Q: A methionine on a strand of LSm5, the U6 snRNA-associated Sm-like protein, lies beneath a helix of this 69-residue minibinder. How do mutations in the binder affect the interface around it?

The target is MSTTNPSQLLPLELVDKCIGSRIHIVMKNDKEIVGTLLGFDDFVNMVLEDVTEFETTTEGRRITKLDQILLNGNNITMLIPGGEGPEV

The starting binder is PRLINVYYIEANGVPRLFLEYDESIDPDKFPFIMGDLSESEERIRRLLKKYYKDEELVEEIIEVFKEFR

Predicted complex (target, then binder):
């Protein structure tokens, strides 16, 4: 039986699989965020925990640890789910 | 890895593509990528090369982004 359903796997279902897992996020300002995805909404706003933020500056690599953050989806350039992130 | 689905979402004026693959591109990653279509191809390519070592795959992803522009 051939199905004619369009792709019913909404992209949010892909993101849903990542809840509880580490994801990489690249922001518009070139900061990189690695954290455990706690939740998200239809606008791809995301709540992460155990967050490590990476920023390359003229003084070298800057690493910031945060407990929990809310990311506005408008500021996300790229989402790369999985992985451990850069080593410290 | 084989591209099996491409999704387009626009939310809050940000056009995004989700590219779903049938298996993980790298062992530590889930089999999908999301990118902002409003970003330059050069920036997307540079970012992809940072995380994916397969240059042919990176170029495939760029071509998909170009198809939706």
């Amino acid at each position: 039986m051939s199905t004619t359903n369009p792709s019913q796997l909404l992209p949010l279902e892909l993101v849903d699989k990542c809840i509880g897992s580490r994801i990489h996020i690249v922001m518009k300002n070139d900061k990189e965020i690695v954290g455990t995805l706690l939740g998200f909404d239809d606008f791809v706003n995301m709540v992460l925990e155990d967050v490590t933020e990476f920023e390359t500056t003229t003084e070298g690599r800057r690493i910031t640890k945060l407990d929990q953050i809310l990311l506005n989806g408008n500021n996300i350039t790229m989402l790369i789910p999985g992985g451990e992130g850069p080593e410290v | 890895p084989r591209l099996i689905n491409v999704y387009y979402i626009e939310a809050n004026g940000v056009p995004r593509l989700f590219l779903e693959y049938d298996e993980s591109i790298d062992p530590d990653k889930f089999p999908f990528i999301m990118g902002d279509l409003s970003e330059s191809e050069e920036r997307i390519r540079r970012l992809l090369k940072k995380y994916y070592k397969d240059e042919e795959l990176v170029e495939e992803i760029i071509e998909v982004f170009k198809e939706f522009r």

A: All structures and outcomes here come from computation, not experiment. Each trial mutates the baseline, the best design so far, and only improvements carry forward.

Q: Where does Arg16Trp stand relative to the starting baseline?

A: Level with it in predicted binding. On the second strand, tryptophan trades a hydrogen bond to the target's Gly73 backbone for contact with Ile76 and Thr77, apparently an even exchange.

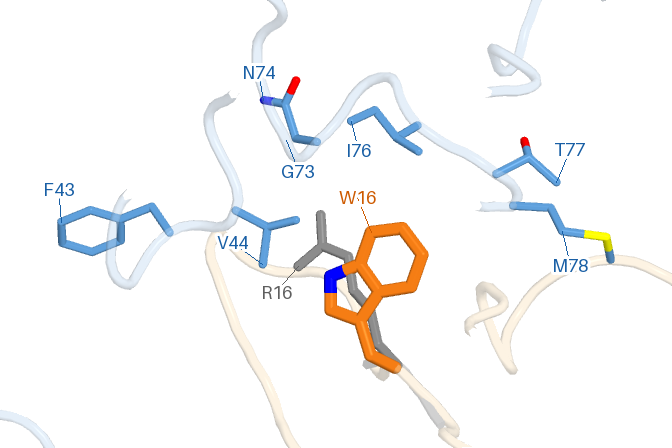
Arg16Trp near target Gly73, Ile76 and Thr77, with the old side chain gray, the new orange and target residues blue. Only one of the repeated predictions is pictured each time, with dashes for its possible hydrogen bonds; the discussion ignores those that don't recur across predictions.

Q: After Gly35Val, does the binder attach better?

A: Yes, far better in the prediction, making this the baseline. Glycine on the third strand only grazes target Thr77 and Met78. Valine rests against Met78, probably filling a hydrophobic gap.

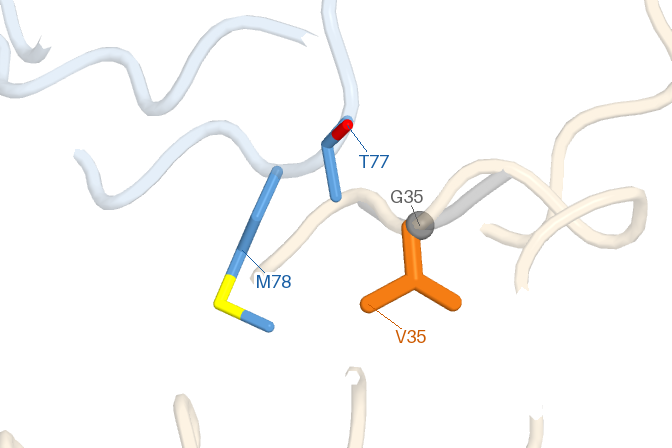
Gly35Val beside target Thr77 and Met78.

Q: Is Phe30Gly predicted to be an improvement?

A: Yes, and it is kept. This loop position gives up contact with target Cys18 and Ser21, and holds Pro81 only through a backbone hydrogen bond. Glycine's flexibility may let that bond form with less strain.

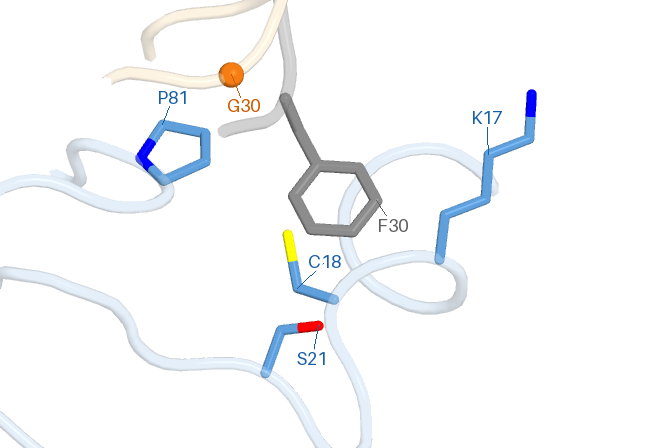
Phe30Gly near target Cys18, Ser21 and Pro81.

Q: Where does Ile9Met with Glu39Gln land?

A: On par with the baseline, as modelled. Methionine on the first strand reaches target Leu12, but binder positions 39 and 36 lose their salt bridges to target Lys28. Gain and loss may cancel.

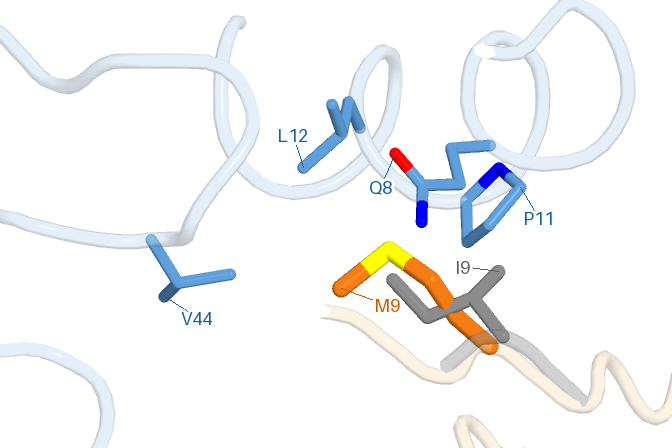
Ile9Met near target Gln8, Pro11 and Leu12.

Q: Can Asn12Asp out-bind the baseline?

A: No, a tie is predicted. The loop residue stays against target Phe43 and adds a hydrogen bond to Asn74, with no evident benefit.

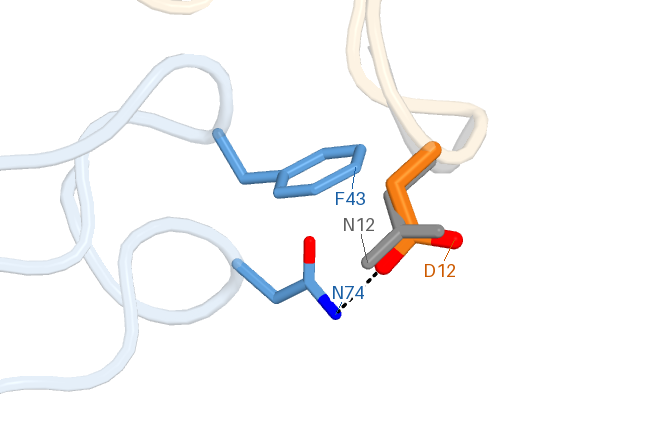
Asn12Asp beside target Phe43 and Asn74.

Q: Would Ile9Phe with Asp26Ala hurt the binder's grip?

A: No, it is expected to improve it, and both carry forward. Phe9 leaves target Gln8 and lies against Pro11 and Leu12, a nonpolar surface suited to a ring. Binder loop position 26 has no lasting target contact before or after, but this trial cannot apportion the credit.

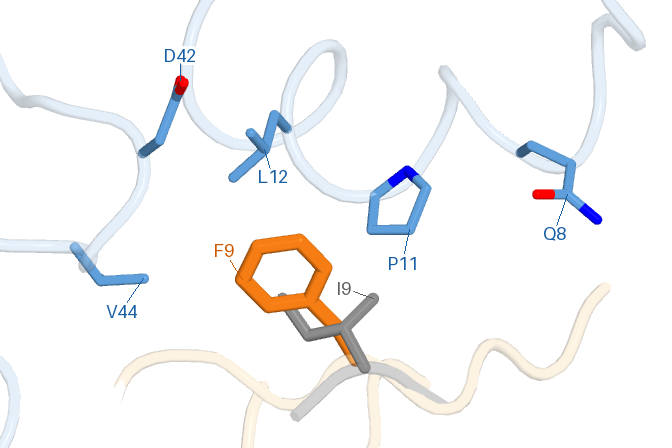
Ile9Phe near target Gln8, Pro11 and Leu12.

Q: Where does Gly30Pro with Tyr51Gln stand?

A: Behind the baseline in the prediction. Proline has no amide hydrogen and loses the backbone bond to target Pro81. On the helix, glutamine hydrogen-bonds to target His24 but gives up tyrosine's contacts with Glu32 and Pro86. Either mutation could be responsible.

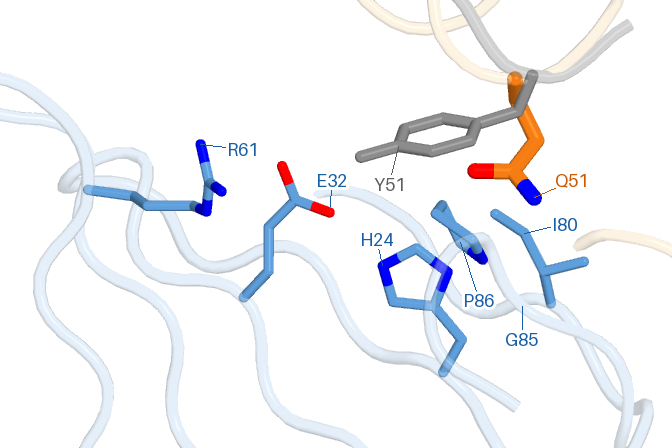
Tyr51Gln among target His24, Glu32, Ile80 and Pro86.

Q: Does the binder attach better after Val14Glu and Asp28Ser?

A: No, less well, as modelled. Glu14 gains a salt bridge to target Lys28, and Ser28 removes a negative charge near target Glu84. However, binder Arg16 loses target Phe43 and Val44, which may outweigh the better charge pairing.

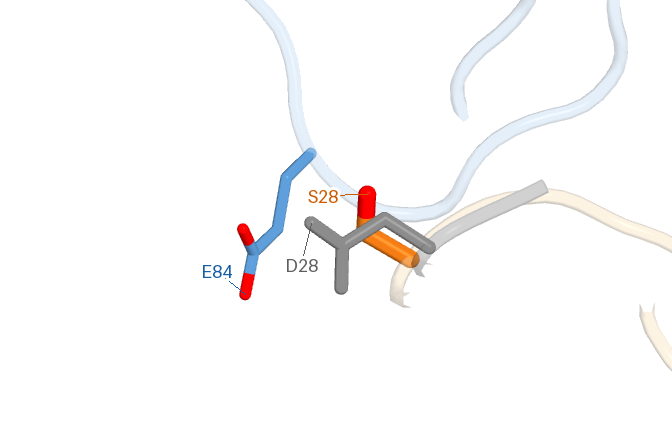
Asp28Ser near target Glu84.

Q: Is Glu39Asp a predicted improvement?

A: No, it is roughly equal. The shorter acid in this loop still makes the salt bridge to target Lys28 and the hydrogen bond to Thr77, so either length seems to serve.

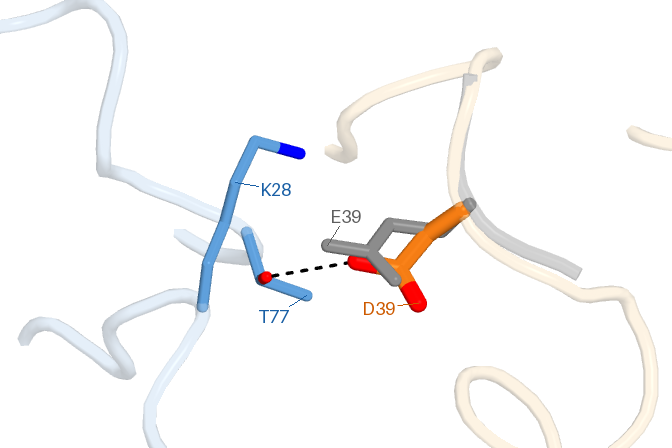
Glu39Asp beside target Lys28 and Thr77.

Q: Where does Gly30Ala land?

A: Below the baseline in computed binding. Alanine keeps the backbone bond to target Pro81 and even nestles against it, so contacts do not explain the drop. The loop may need a shape that glycine adopts more easily.

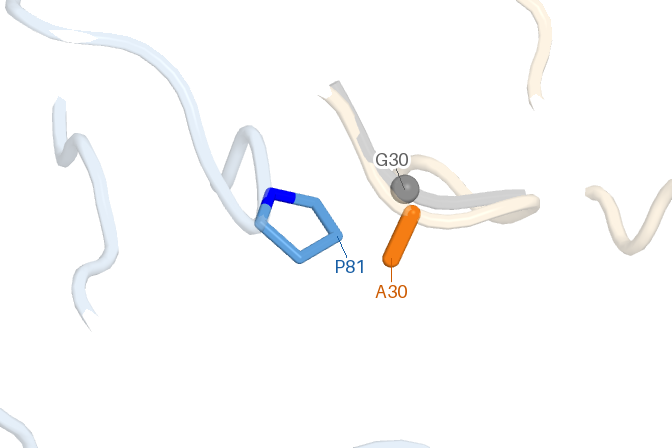
Gly30Ala beside target Pro81.

Q: Can Lys29Tyr with Met34Trp out-bind the baseline?

A: No, it is predicted to fall far short. Tyr29 loses lysine's contact with target Ile80. Trp34, on the third strand, adds target Met46, while binder Arg16 loses target Phe43 and Val44, and binder Asp28 its backbone bond to target Gly83. Crowding is plausible, though neither mutation is isolated.

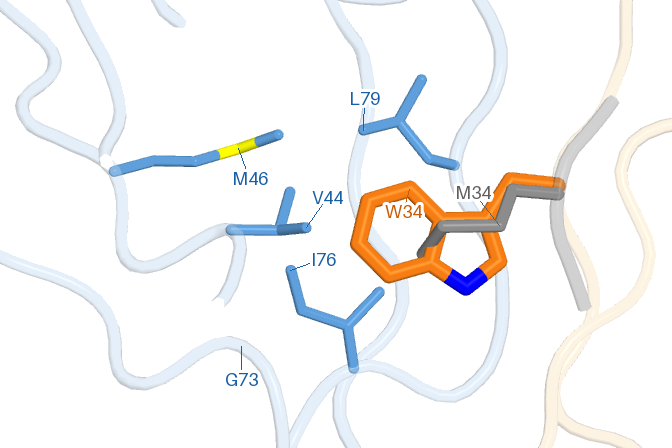
Met34Trp among target Val44, Met46, Ile76 and Leu79.

Q: Would Ile33Val hurt the grip?

A: No, predicted binding holds steady. The smaller strand residue lets go of target Ile80 but keeps Met78, suggesting that its extra reach is dispensable.

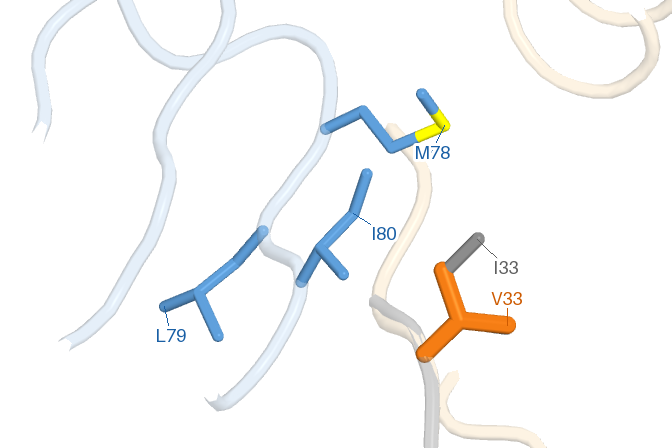
Ile33Val near target Met78 and Ile80.

Q: Where does Val14Leu with Met34Phe stand?

A: Behind the baseline, as computed. Leu14 touches target Asn74 as valine does, while Phe34 exchanges target Val44 for Met78. Binder Arg16 again loses target Phe43 and Val44. A rigid ring may fit less well than flexible methionine, but leucine could contribute.

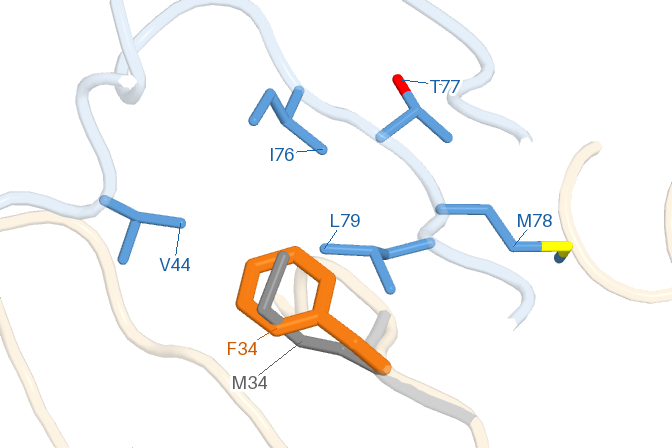
Met34Phe near target Val44, Ile76, Met78 and Leu79.

Q: After Glu20Val, does the binder attach better?

A: No, about as before in the prediction. Both side chains reach target Leu14 from the second strand, so this contact seems indifferent to charge.

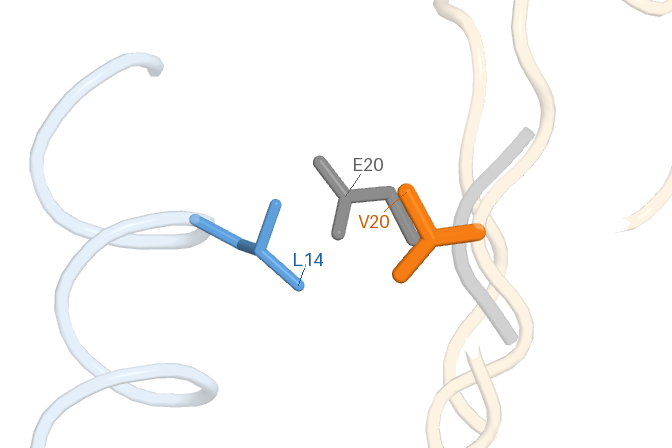
Glu20Val beside target Leu14.

Q: Is Asn12Asp predicted to improve on the present baseline?

A: No, it is roughly equal again. Here asparagine already touches target Phe43 and hydrogen-bonds to Asn74, and aspartate does the same.

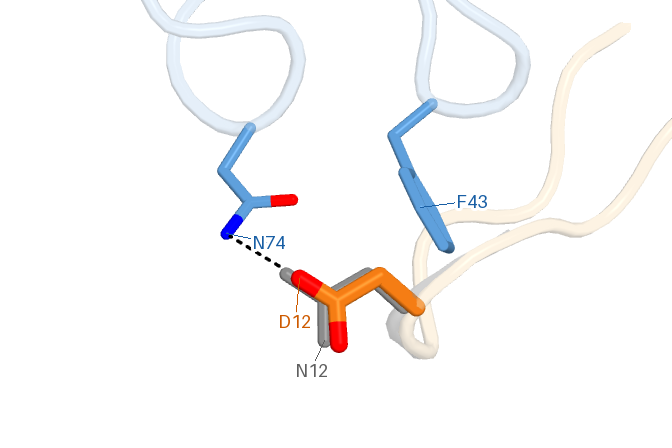
Asn12Asp with target Phe43 and Asn74.

Q: Where does Ile44Phe with Tyr52Met land?

A: Below the baseline, as modelled. Phe44 on the helix stays against target Met78, though binder Val35 loses that contact. In the following loop, Met52 only brushes target Ile80, where tyrosine rests against it.

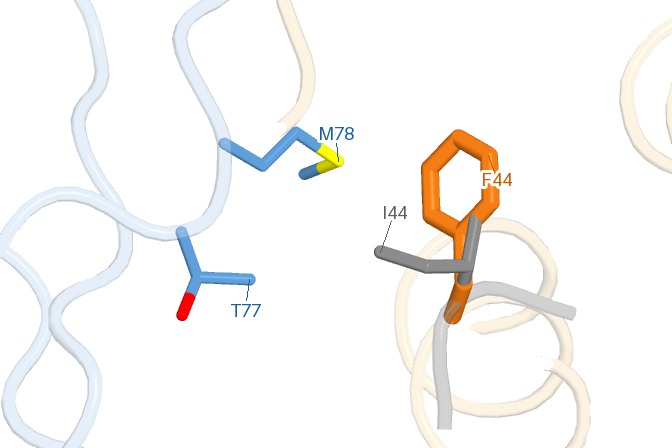
Ile44Phe near target Thr77 and Met78.

Q: Can Ile44Phe alone out-bind the baseline?

A: No, it ties in the prediction. The ring again meets target Met78, apparently at the expense of binder Val35. That points to Tyr52Met, alone or in combination, as the previous trial's liability.

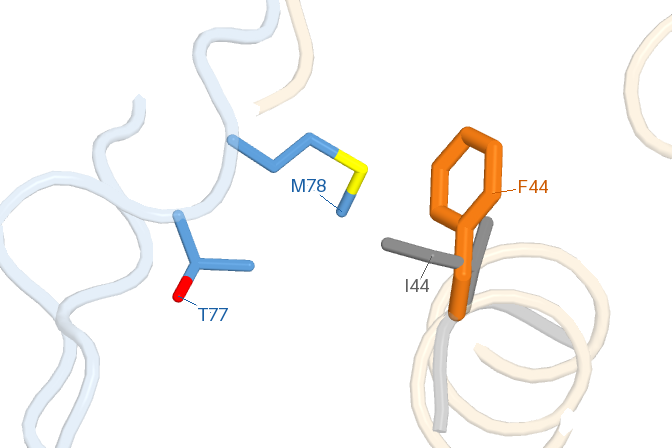
Ile44Phe alone, beside target Thr77 and Met78.

Q: Would Met34Ala hurt the grip?

A: Yes, it is expected to weaken binding. Alanine keeps the backbone bond and contact with target Leu79 but cannot reach Val44 or Ile76, probably leaving that hydrophobic patch underfilled.

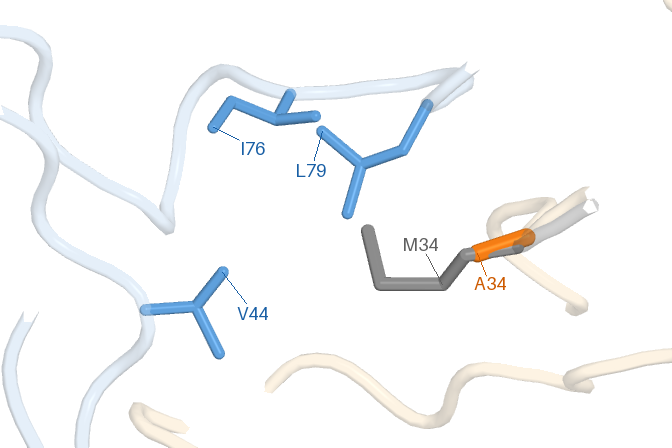
Met34Ala near target Val44, Ile76 and Leu79.

Q: Where does Asp36Trp stand?

A: Far behind the baseline in predicted binding. Tryptophan on the third strand spreads across target Val44 and Ile76 through Leu79, but forfeits the salt bridge to Lys28. Binder Tyr7 and Phe32 also lose target Leu14, suggesting that the bulk disturbs the wider fit.

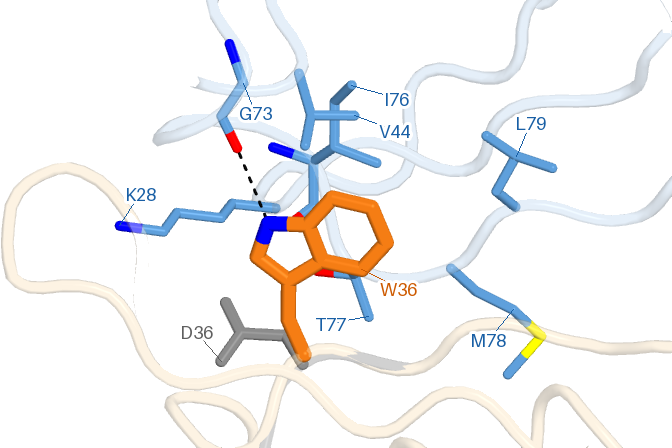
Asp36Trp among target Lys28, Val44, Ile76 and Leu79.

Q: Which design is best overall?

A: The one carrying Gly35Val, Phe30Gly, Ile9Phe and Asp26Ala, which is predicted to bind far better than the start, with a confidently modelled interface.

Its sequence is PRLINVYYFEANGVPRLFLEYDESIAPDKGPFIMVDLSESEERIRRLLKKYYKDEELVEEIIEVFKEFR

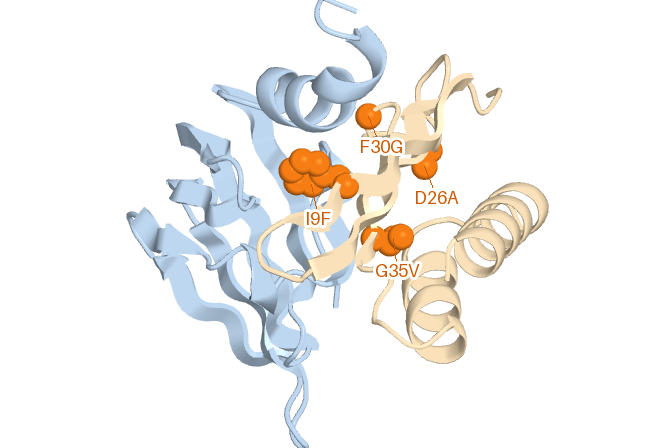
The final complex, with the target pale blue, the binder pale orange and mutated side chains as orange spheres.

Q: What does this target want from a binder?

A: The predictions favor a strand whose backbone pairs with target Thr77 and Leu79, with well-sized hydrophobic side chains along it. Binder Val35 against target Met78 brings the largest gain, and binder Met34 spans target Val44, Ile76 and Leu79. They also favor glycine at binder position 30 and a small acid at 36, facing target Lys28.

With less certainty, because the mutations come in pairs, they favor binder Phe9 against target Pro11 and Leu12, and binder Tyr51 and Tyr52 around target Ile80. Binder positions 12, 16, 20, 33, 39 and 44 tolerate the substitutions tried.

The predictions argue against replacing binder Gly30, shrinking Met34 or putting tryptophan at 36, and variants with rings at 34 also fare worse. Extra contacts seem to be of little use when they displace existing ones.